# Fitting an antibody to a SnoaL-like domain

How can an antibody cover oily side chains without stranding the charged groups beside them? That is the problem on this SnoaL-like domain-containing protein from Hyphomonas, where the site spans a helical face, neighboring strands and an N-terminal loop. All structures and outcomes here are computed, so even a plausible effect remains unmeasured.

Target: MVTDFGGHMTVNVSLGSYCAFWSSLVSETFCEWSLMIDSPIDVTISGDMAVAEFHTRLQGMTHENDGKSQRQHSRQMFEYARGVWRLVQEQTTIVHEEACL

Starting antibody Fv: VH: EVKLVESGGGLVQPGGSLRLSCATSGFNFSIYLMAWVRQPPGKALEWLAFINPELYGETTDYSASVKGRFTISRDNSQSILYLQMNTLRAEDSATYYCARRDEYLFGKEYWGQGTLVTVSA VL: QVLMTQTPLSLPVSLGDQASISCRSSQSLVDSYGNNYLEWYLQKPGQSPKLLIYKASFRTSGVPDRFSGSGSGTDFTLKISRVEAEDLGVYYCFQYFQTPYTFGGGTKLEIK

Modelled complex:
């Protein structure tokens, strides 16, 4: 299967597991980092499903002392159940990479 | 320090089975996509399979040459990657490498030193 | 499957020369954002492959700046501006745009 951002979509994801995964990955890669949303968040709702699309910028200093910056496109899918919207799938694509700083 | 160590290679007859292991340490194994790659003596590298992290459902994919015969799997609690090889053929003779892929950030990648599999009668 | 063709198969050079290795794919490796899912590896004798370049043009940490990758879509080039003895070995391109992922056939960089 070919997908963007390493080609993969999450399965059975929750907000907690998503945050823990990316926090671990980023901490193992960077000694200093920041992540910010740098676009509007576009939301599409259809019944009990919603999709949010937005861009982020991850930047930081690697443990090898390289300054790195990466812009990402994130697509998050939510399911409405039991009165709440829950994250059920996420896909992130690298939009642009650059060495900076 | 990140380490990947393959084991389980050896001599096996055609039609036989072997299970390769890749013991890992020095990183959070459960969050990385892992792969197997082989190289027959004197020949080019051949990608065989990957397995996604748990967040991505541990989904897998295979090269056509091994699909249906080989199974990639992972034990996140022990930080070990496996390759189960069934119905082995002479053309499966190669050095087998495991690799940690990072397709999410800046392409950081680690390989083991390989384990030799020889399939002959 | 995506076919990866490397040329030349063997590239004899003198130390200090520039070397240029070509990799062509049977289909485009670029996504809608302009990212090329193409890597370059060096394998020295008796060693595991080592990643040099990811996303067609970005050097991994510790790779000397005499290595540069370029190209987009289906045509890619690895250049070594001043070949040193430690650069000798077999170079592979690798696509990870579409499964099954595939390597090129290799280019052996060797002394004239």
């Amino acid at each position: 299967m070919v997908t963007d951002f390493g080609g993969h979509m999450t399965v059975n994801v929750s907000l907690g597991s998503y945050c823990a995964f990316w926090s671990s990955l980023v901490s193992e890669t960077f000694c200093e980092w920041s992540l910010m949303i740098d676009s509007p968040i576009d939301v599409t709702i259809s019944g009990d499903m919603a999709v949010a699309e937005f861009h982020t910028r991850l930047q930081g200093m690697t443990h090898e002392n390289d300054g790195k910056s990466q812009r990402q496109h994130s697509r998050q899918m939510f399911e409405y159940a039991r009165g709440v919207w829950r994250l059920v799938q996420e896909q992130t694509t690298i939009v642009h990479e650059e060495a900076c700083l | 320090e990140v380490k990947l160590v393959e084991s389980g290679g050896g001599l096996v007859q055609p039609g036989g089975s072997l299970r390769l292991s890749c013991a890992t340490s020095g990183f959070n194994f459960s969050i990385y996509l892992m792969a197997w790659v082989r190289q027959p003596p004197g020949k080019a590298l051949e990608w065989l399979a990957f397995i996604n992290p748990e967040l991505y459902g541990e989904t897998t994919d295979y090269s056509a040459s091994v699909k249906g015969r080989f199974t990639i799997s992972r034990d996140n609690s022990q930080s070990i990657l496996y390759l189960q090889m069934n119905t082995l053929r002479a053309e499966d003779s190669a050095t087998y490498y495991c690799a940690r892929r990072d397709e999410y950030l800046f392409g950081k990648e680690y390989w083991g030193q390989g384990t030799l599999v020889t399939v002959s009668a | 499957q995506v076919l990866m063709t490397q040329t030349p198969l063997s590239l004899p050079v003198s130390l200090g020369d520039q070397a240029s290795i070509s990799c062509r794919s049977s289909q485009s490796l670029v996504d809608s954002y302009g990212n090329n899912y193409l890597e370059w590896y060096l394998q020295k004798p008796g060693q595991s492959p080592k990643l040099l370049i990811y996303k067609a043009s970005f050097r991994t940490s510790g790779v000397p700046d005499r290595f540069s990758g370029s190209g987009s879509g289906t045509d890619f080039t690895l250049k070594i501006s001043r070949v040193e003895a430690e650069d000798l070995g077999v170079y592979y391109c690798f696509q990870y745009f579409q499964t099954p992922y595939t390597f090129g056939g290799g280019t052996k960089l060797e002394i004239k």

H: and L: mark the antibody's heavy and light chains, each numbered sequentially; residues without a prefix belong to the target. Each variant is built on the running best and compared with it.

## The heavy-chain loops over the helical face

Q: H:Tyr104 lies against Phe5, Phe21, Trp22 and Leu25. Would H:Tyr104Ser strengthen binding?

A: No, predicted binding weakens. Serine touches Phe5 and Gly6 and hydrogen-bonds to His8, but the pose shifts. It is probably too small and polar to cover the hydrophobic helix residues.

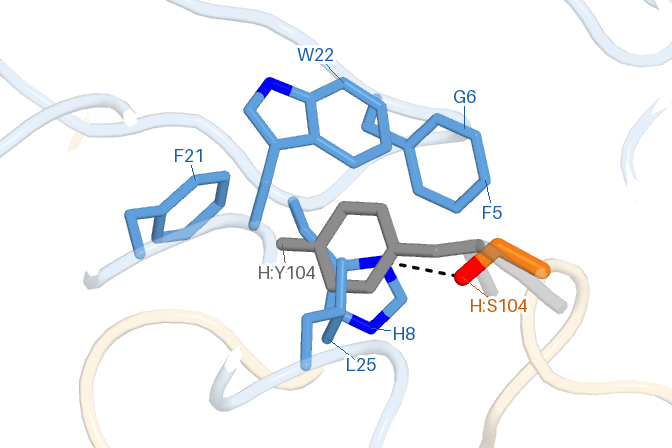
H:Tyr104Ser near Phe5, Phe21, Trp22 and Leu25, with the old side chain gray, the new one orange and target residues blue. Each close-up shows one of several predicted models, with close polar atoms joined by dashes; a bond that most other predictions lack is treated as absent in the text.

Q: H:Leu55 touches Thr10, Val13, Ser17 and Phe21, and shares a backbone hydrogen bond with Val11. Should we prioritize H:Leu55Tyr?

A: Yes, predicted binding rises sharply, and this becomes the running best. Tyrosine gives up Thr10 and the backbone bond but reaches Tyr18 and hydrogen-bonds to Glu90. A ring tipped with a hydroxyl seems to suit an oily patch ending in a carboxylate.

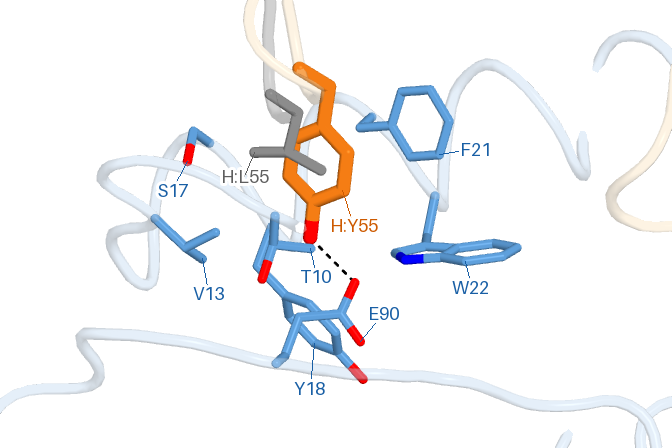
H:Leu55Tyr among Val13, Tyr18, Phe21 and Glu90.

## The first light-chain loop and the Glu90 patch

Q: L:Tyr37 has no consistent target contact. True or false: L:Tyr37Asn would outperform the running best?

A: False, it is predicted to fall far behind. Asparagine only grazes Gly6, and the contacts leave the loss unexplained.

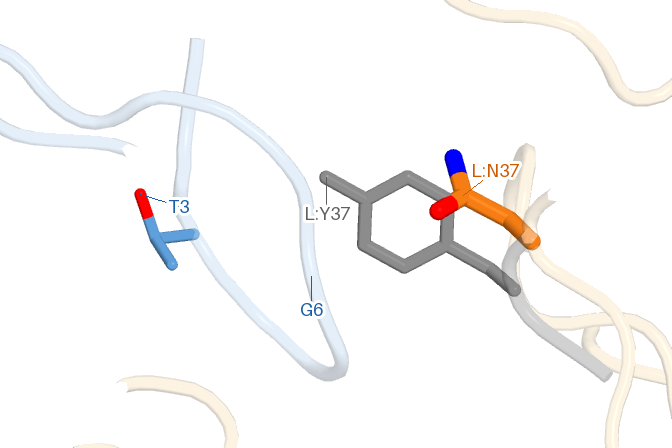
L:Tyr37Asn near Thr3 and Gly6.

Q: L:Tyr33 rests against His73, Thr93 and Val95 and hydrogen-bonds to His73. Would L:Tyr33Met tighten binding?

A: No, modelled binding is much weaker. Methionine retains only contact with His73, without the hydrogen bond. A flexible chain likely covers these strands less well than a broad ring.

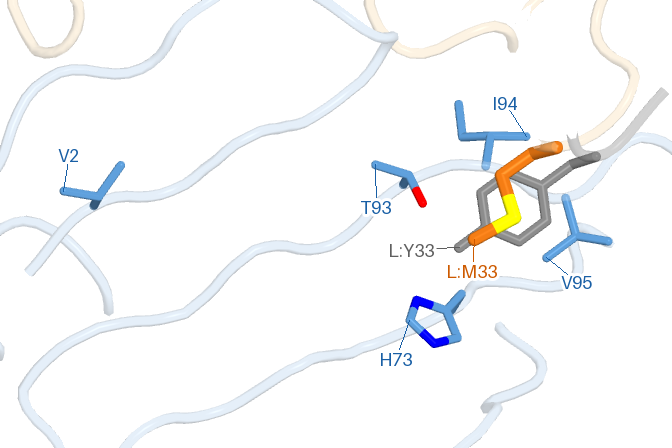
L:Tyr33Met beside His73, Thr93 and Val95.

Q: H:Tyr55 spans Val13, Ser17, Tyr18 and Phe21 and bonds to Glu90. Does H:Tyr55Lys deserve priority?

A: No, expected binding falls. Lysine forms a salt bridge with Glu90 and touches Val11 and Phe21, but loses Val13, Ser17 and Tyr18. Pairing charges apparently cannot repay the lost ring contacts.

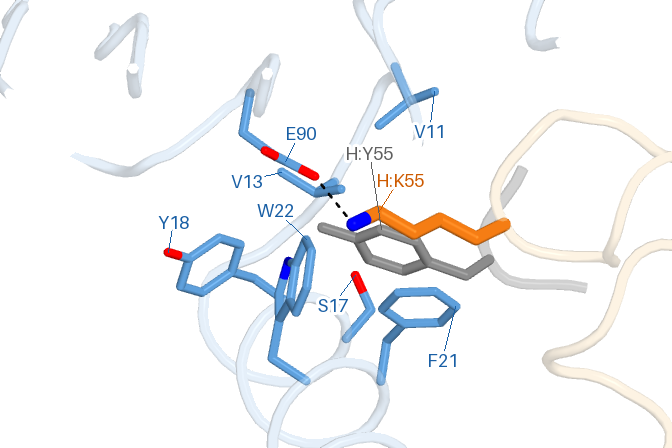
H:Tyr55Lys near Val13, Tyr18, Phe21 and Glu90.

## Around the target's N-terminal loop

Q: L:Tyr96 makes no lasting contact with the target. True or false: L:Tyr96Arg would beat the running best?

A: False, the prediction is about a tie, so tyrosine stays. Arginine gains a salt bridge and a hydrogen bond with Asp4, while H:Leu105 loses contact with Val26 and its backbone bond to Gln70. These changes may cancel.

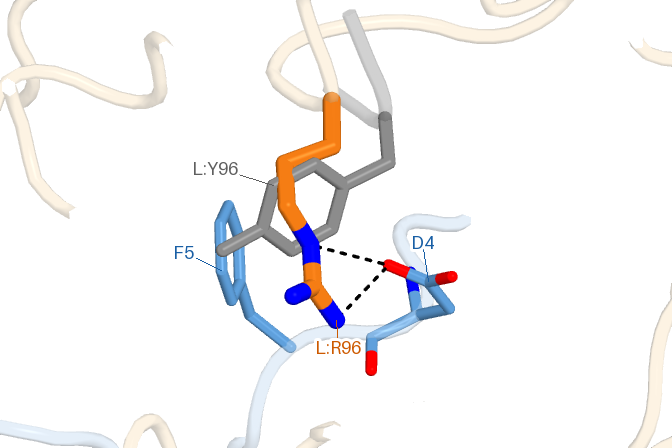
L:Tyr96Arg near Asp4 and Phe5.

Q: H:Tyr56 leans on Met9 and Phe21. Would H:Tyr56Thr improve binding?

A: No, computed binding drops steeply. Threonine touches only Val11 and is probably too short to bridge loop and helix.

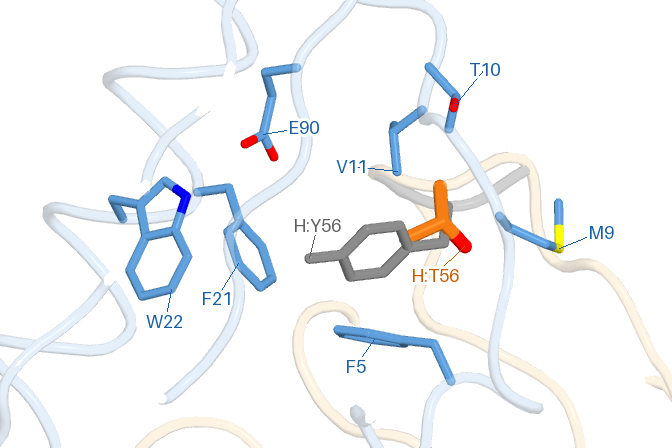
H:Tyr56Thr near Met9, Val11 and Phe21.

Q: H:Gly57 has no regular partner on the target. Is H:Gly57Arg worth prioritizing?

A: Yes, predicted binding rises, giving a new running best. Arginine just brushes Asn12, and H:Lys108 gains contact with Glu64. So little direct contact leaves the cause uncertain.

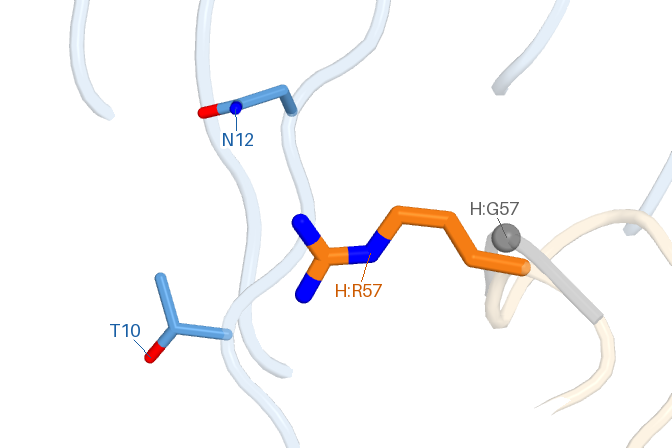
H:Gly57Arg near Thr10 and Asn12.

Q: H:Phe50 also lacks a steady contact. True or false: H:Phe50Arg would come out ahead?

A: False, the two are predicted to be about level, and phenylalanine stays. Arginine skims His8, while H:Tyr55 and H:Tyr56 trade Val11 for Thr10. Contacts seem to be rearranged with little net benefit.

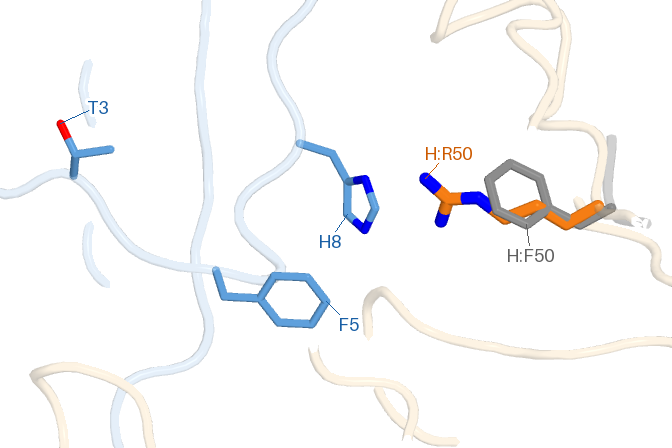
H:Phe50Arg near Thr3, Phe5 and His8.

Q: H:Tyr55 covers Val11, Val13, Ser17, Tyr18 and Phe21 and bonds to Glu90; L:Tyr96 has no steady partner. Would H:Tyr55Trp with L:Tyr96Phe strengthen binding?

A: No, predicted binding is far weaker. Tryptophan keeps most contacts but loses Val11 and the Glu90 bond, and L:Phe96 finds no partner. The missing hydrogen bond is a plausible cause, though either replacement could contribute.

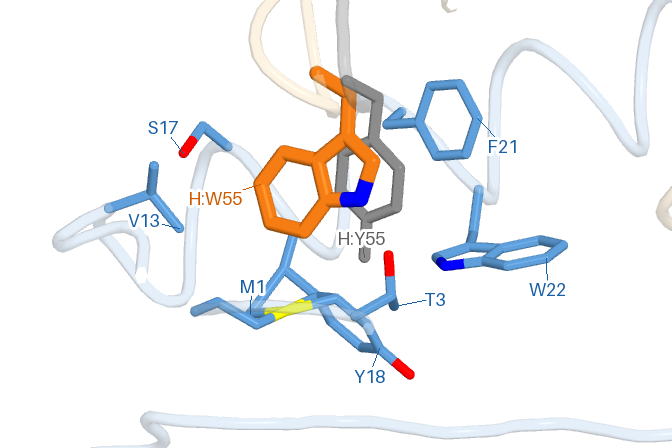
H:Tyr55Trp among Val13, Ser17, Tyr18 and Phe21.

Q: H:Tyr56 touches Met9, Val11 and Phe21, while H:Glu103 holds no consistent contact. Should we favor H:Tyr56Val with H:Glu103Trp?

A: No, expected binding declines. Valine reaches only Val11, and tryptophan takes over Met9 and Phe21. The new ring may not make up for the old one, but the two effects cannot be separated.

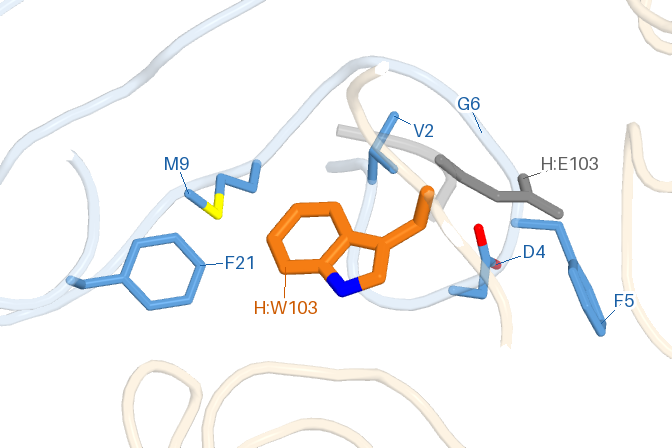
H:Glu103Trp near Phe5, Met9 and Phe21.

Q: H:Tyr56 still meets Met9, Val11 and Phe21, and L:Tyr101 has no steady contact. True or false: H:Tyr56Phe with L:Tyr101Phe would do better?

A: False, modelled binding is about equal, and neither is kept. H:Phe56 preserves all three contacts, and L:Phe101 meets Phe5. This suggests that the ring matters more than the hydroxyl at H:56.

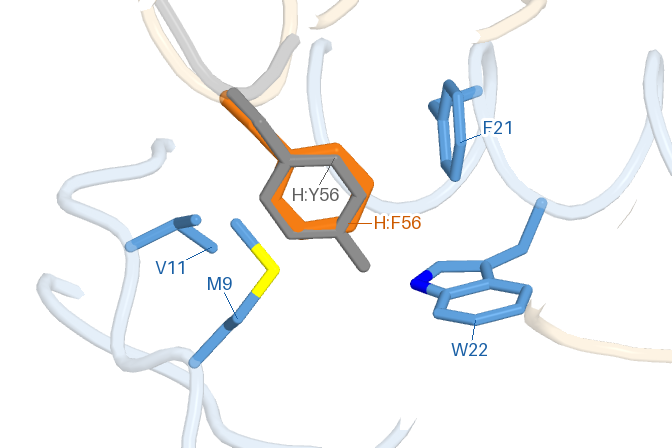
H:Tyr56Phe beside Met9, Val11 and Phe21.

Q: H:Tyr104 now sits against Trp22 and Leu25, with L:Tyr101 still unengaged. Would H:Tyr104Leu with L:Tyr101Trp make binding stronger?

A: Yes, predicted binding improves, and both enter the running best. Leucine keeps those contacts and adds Gly6, Phe21 and a backbone bond to Gln70. Tryptophan meets Phe5, as does L:Tyr37. Unlike serine, leucine preserves hydrophobic cover at H:104, which probably helps, although neither replacement can claim the gain alone.

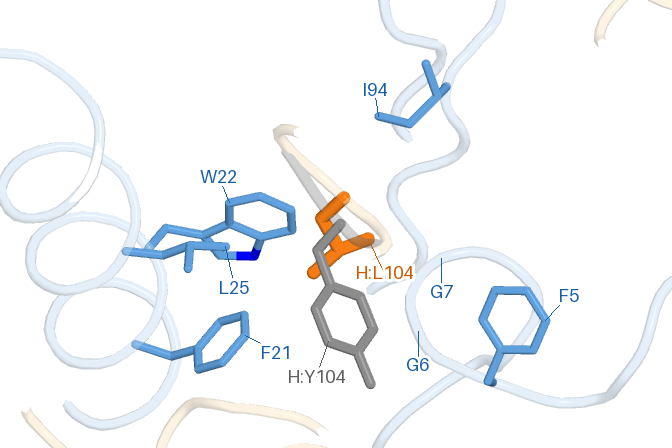
H:Tyr104Leu among Gly6, Phe21, Trp22 and Leu25.

## The helical face and the target's first residues

Q: H:Tyr55 contacts Val11, Val13, Tyr18, Phe21 and Glu90; L:Thr99 touches Thr3 and bonds to it through the backbone. Should H:Tyr55Ile with L:Thr99Ser get priority?

A: No, computed binding falls a long way. Isoleucine retains only Val13 and Phe21, and serine lets go of Thr3. Either loss could be responsible.

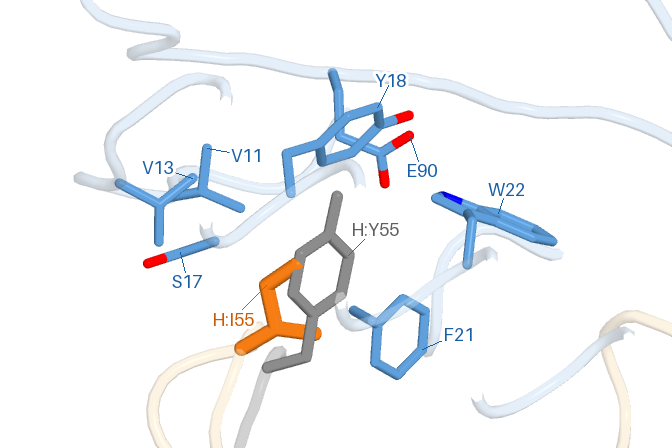
H:Tyr55Ile near Val13, Tyr18, Phe21 and Glu90.

Q: H:Arg100 makes only glancing contact with Glu28. True or false: H:Arg100Ser would outperform the running best?

A: False, it is predicted to do far worse. The variant has no reliable pose, so its contacts cannot be read. Arginine might support its own loop or complement the acidic surface, but that is conjecture.

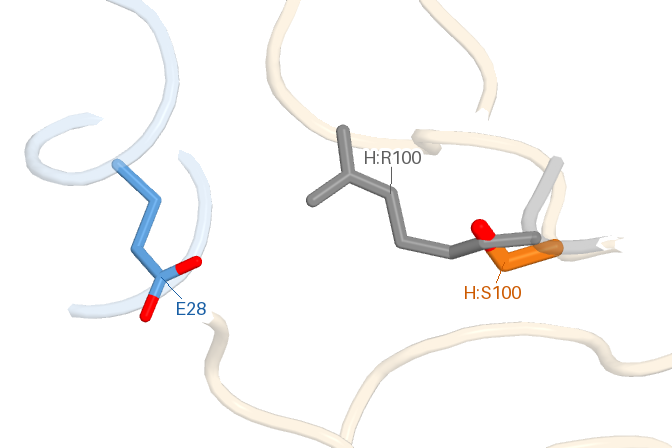
H:Arg100Ser near Glu28, with the variant laid onto the earlier design's pose.

Q: H:Tyr56 now touches Gly6 as well as Met9, Val11 and Phe21. In this setting, would H:Tyr56Thr strengthen binding?

A: No, predicted binding again weakens greatly. Only Val11 remains in reach, the pose shifts, and H:Leu105 loses Val26, Leu58 and its backbone bond to Lys68. The ring may help seat the wider interface.

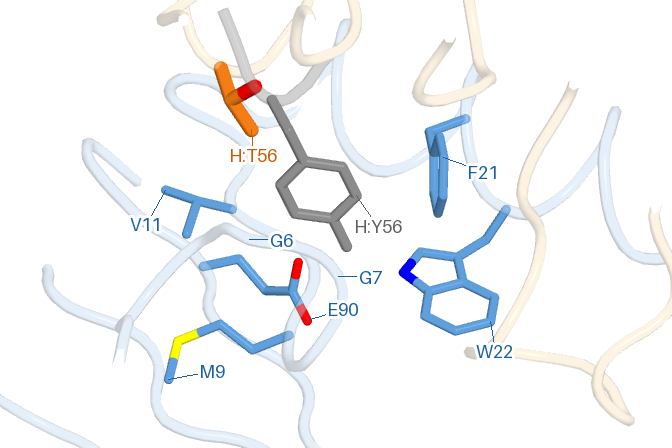
H:Tyr56Thr near Gly6, Met9, Val11 and Phe21.

Q: H:Arg57 brushes Met9 and Thr10; L:Phe97 lies against Met1 and Val2 and makes backbone bonds with Thr3. Should we prioritize H:Arg57Gly with L:Phe97Arg?

A: There is no particular reason to, since expected binding is about unchanged, and neither is kept. Glycine has no steady contact, while L:Arg97 loses Met1 and Val2 but keeps a backbone bond with Thr3. Because H:Arg57 helped earlier, compensation is possible, though these contacts do not explain it.

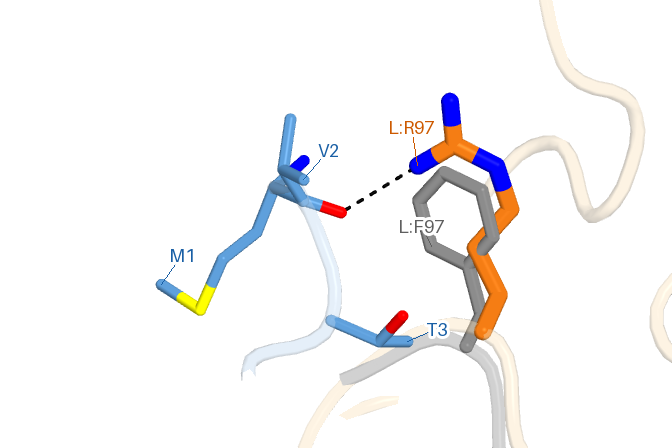
L:Phe97Arg beside Met1, Val2 and Thr3.

## The whole interface

The overall best carries H:Leu55Tyr, H:Gly57Arg, H:Tyr104Leu and L:Tyr101Trp. It is predicted to bind far better than the start, with a confidently modelled interface.

Final design: VH: EVKLVESGGGLVQPGGSLRLSCATSGFNFSIYLMAWVRQPPGKALEWLAFINPEYYRETTDYSASVKGRFTISRDNSQSILYLQMNTLRAEDSATYYCARRDELLFGKEYWGQGTLVTVSA VL: QVLMTQTPLSLPVSLGDQASISCRSSQSLVDSYGNNYLEWYLQKPGQSPKLLIYKASFRTSGVPDRFSGSGSGTDFTLKISRVEAEDLGVYYCFQYFQTPWTFGGGTKLEIK

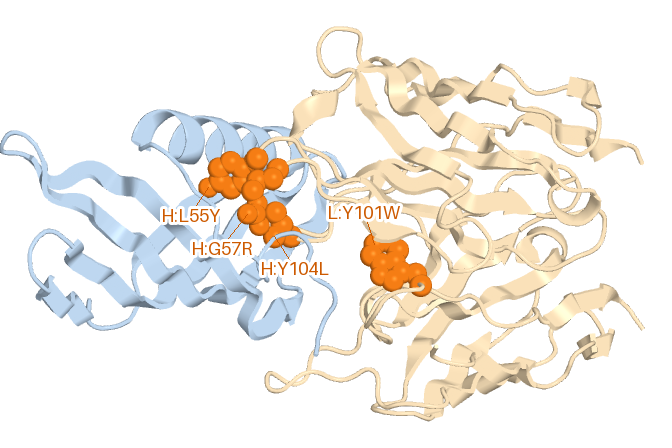
The final complex, with the target pale blue, the binder pale orange and side chains that differ from the start as orange spheres.

What does this target want? The predictions favor tyrosine at H:55, covering Tyr18 and Phe21 while bonding to Glu90, and an aromatic ring at H:56, against Met9 and Phe21. They favor hydrophobic bulk at H:104 over Trp22 and Leu25, with leucine there paired with L:Trp101 against Phe5 doing best. They also favor keeping L:Tyr33 on the strands, along with L:Tyr37 and H:Arg100, whose sparse contacts understated their predicted value. Arginine at H:57 is a less certain preference.

The predictions argue against small side chains at H:56 and H:104, and against giving up a well-seated ring for a salt bridge. Neither new salt bridge, from H:55 to Glu90 or from L:96 to Asp4, improves modelled binding.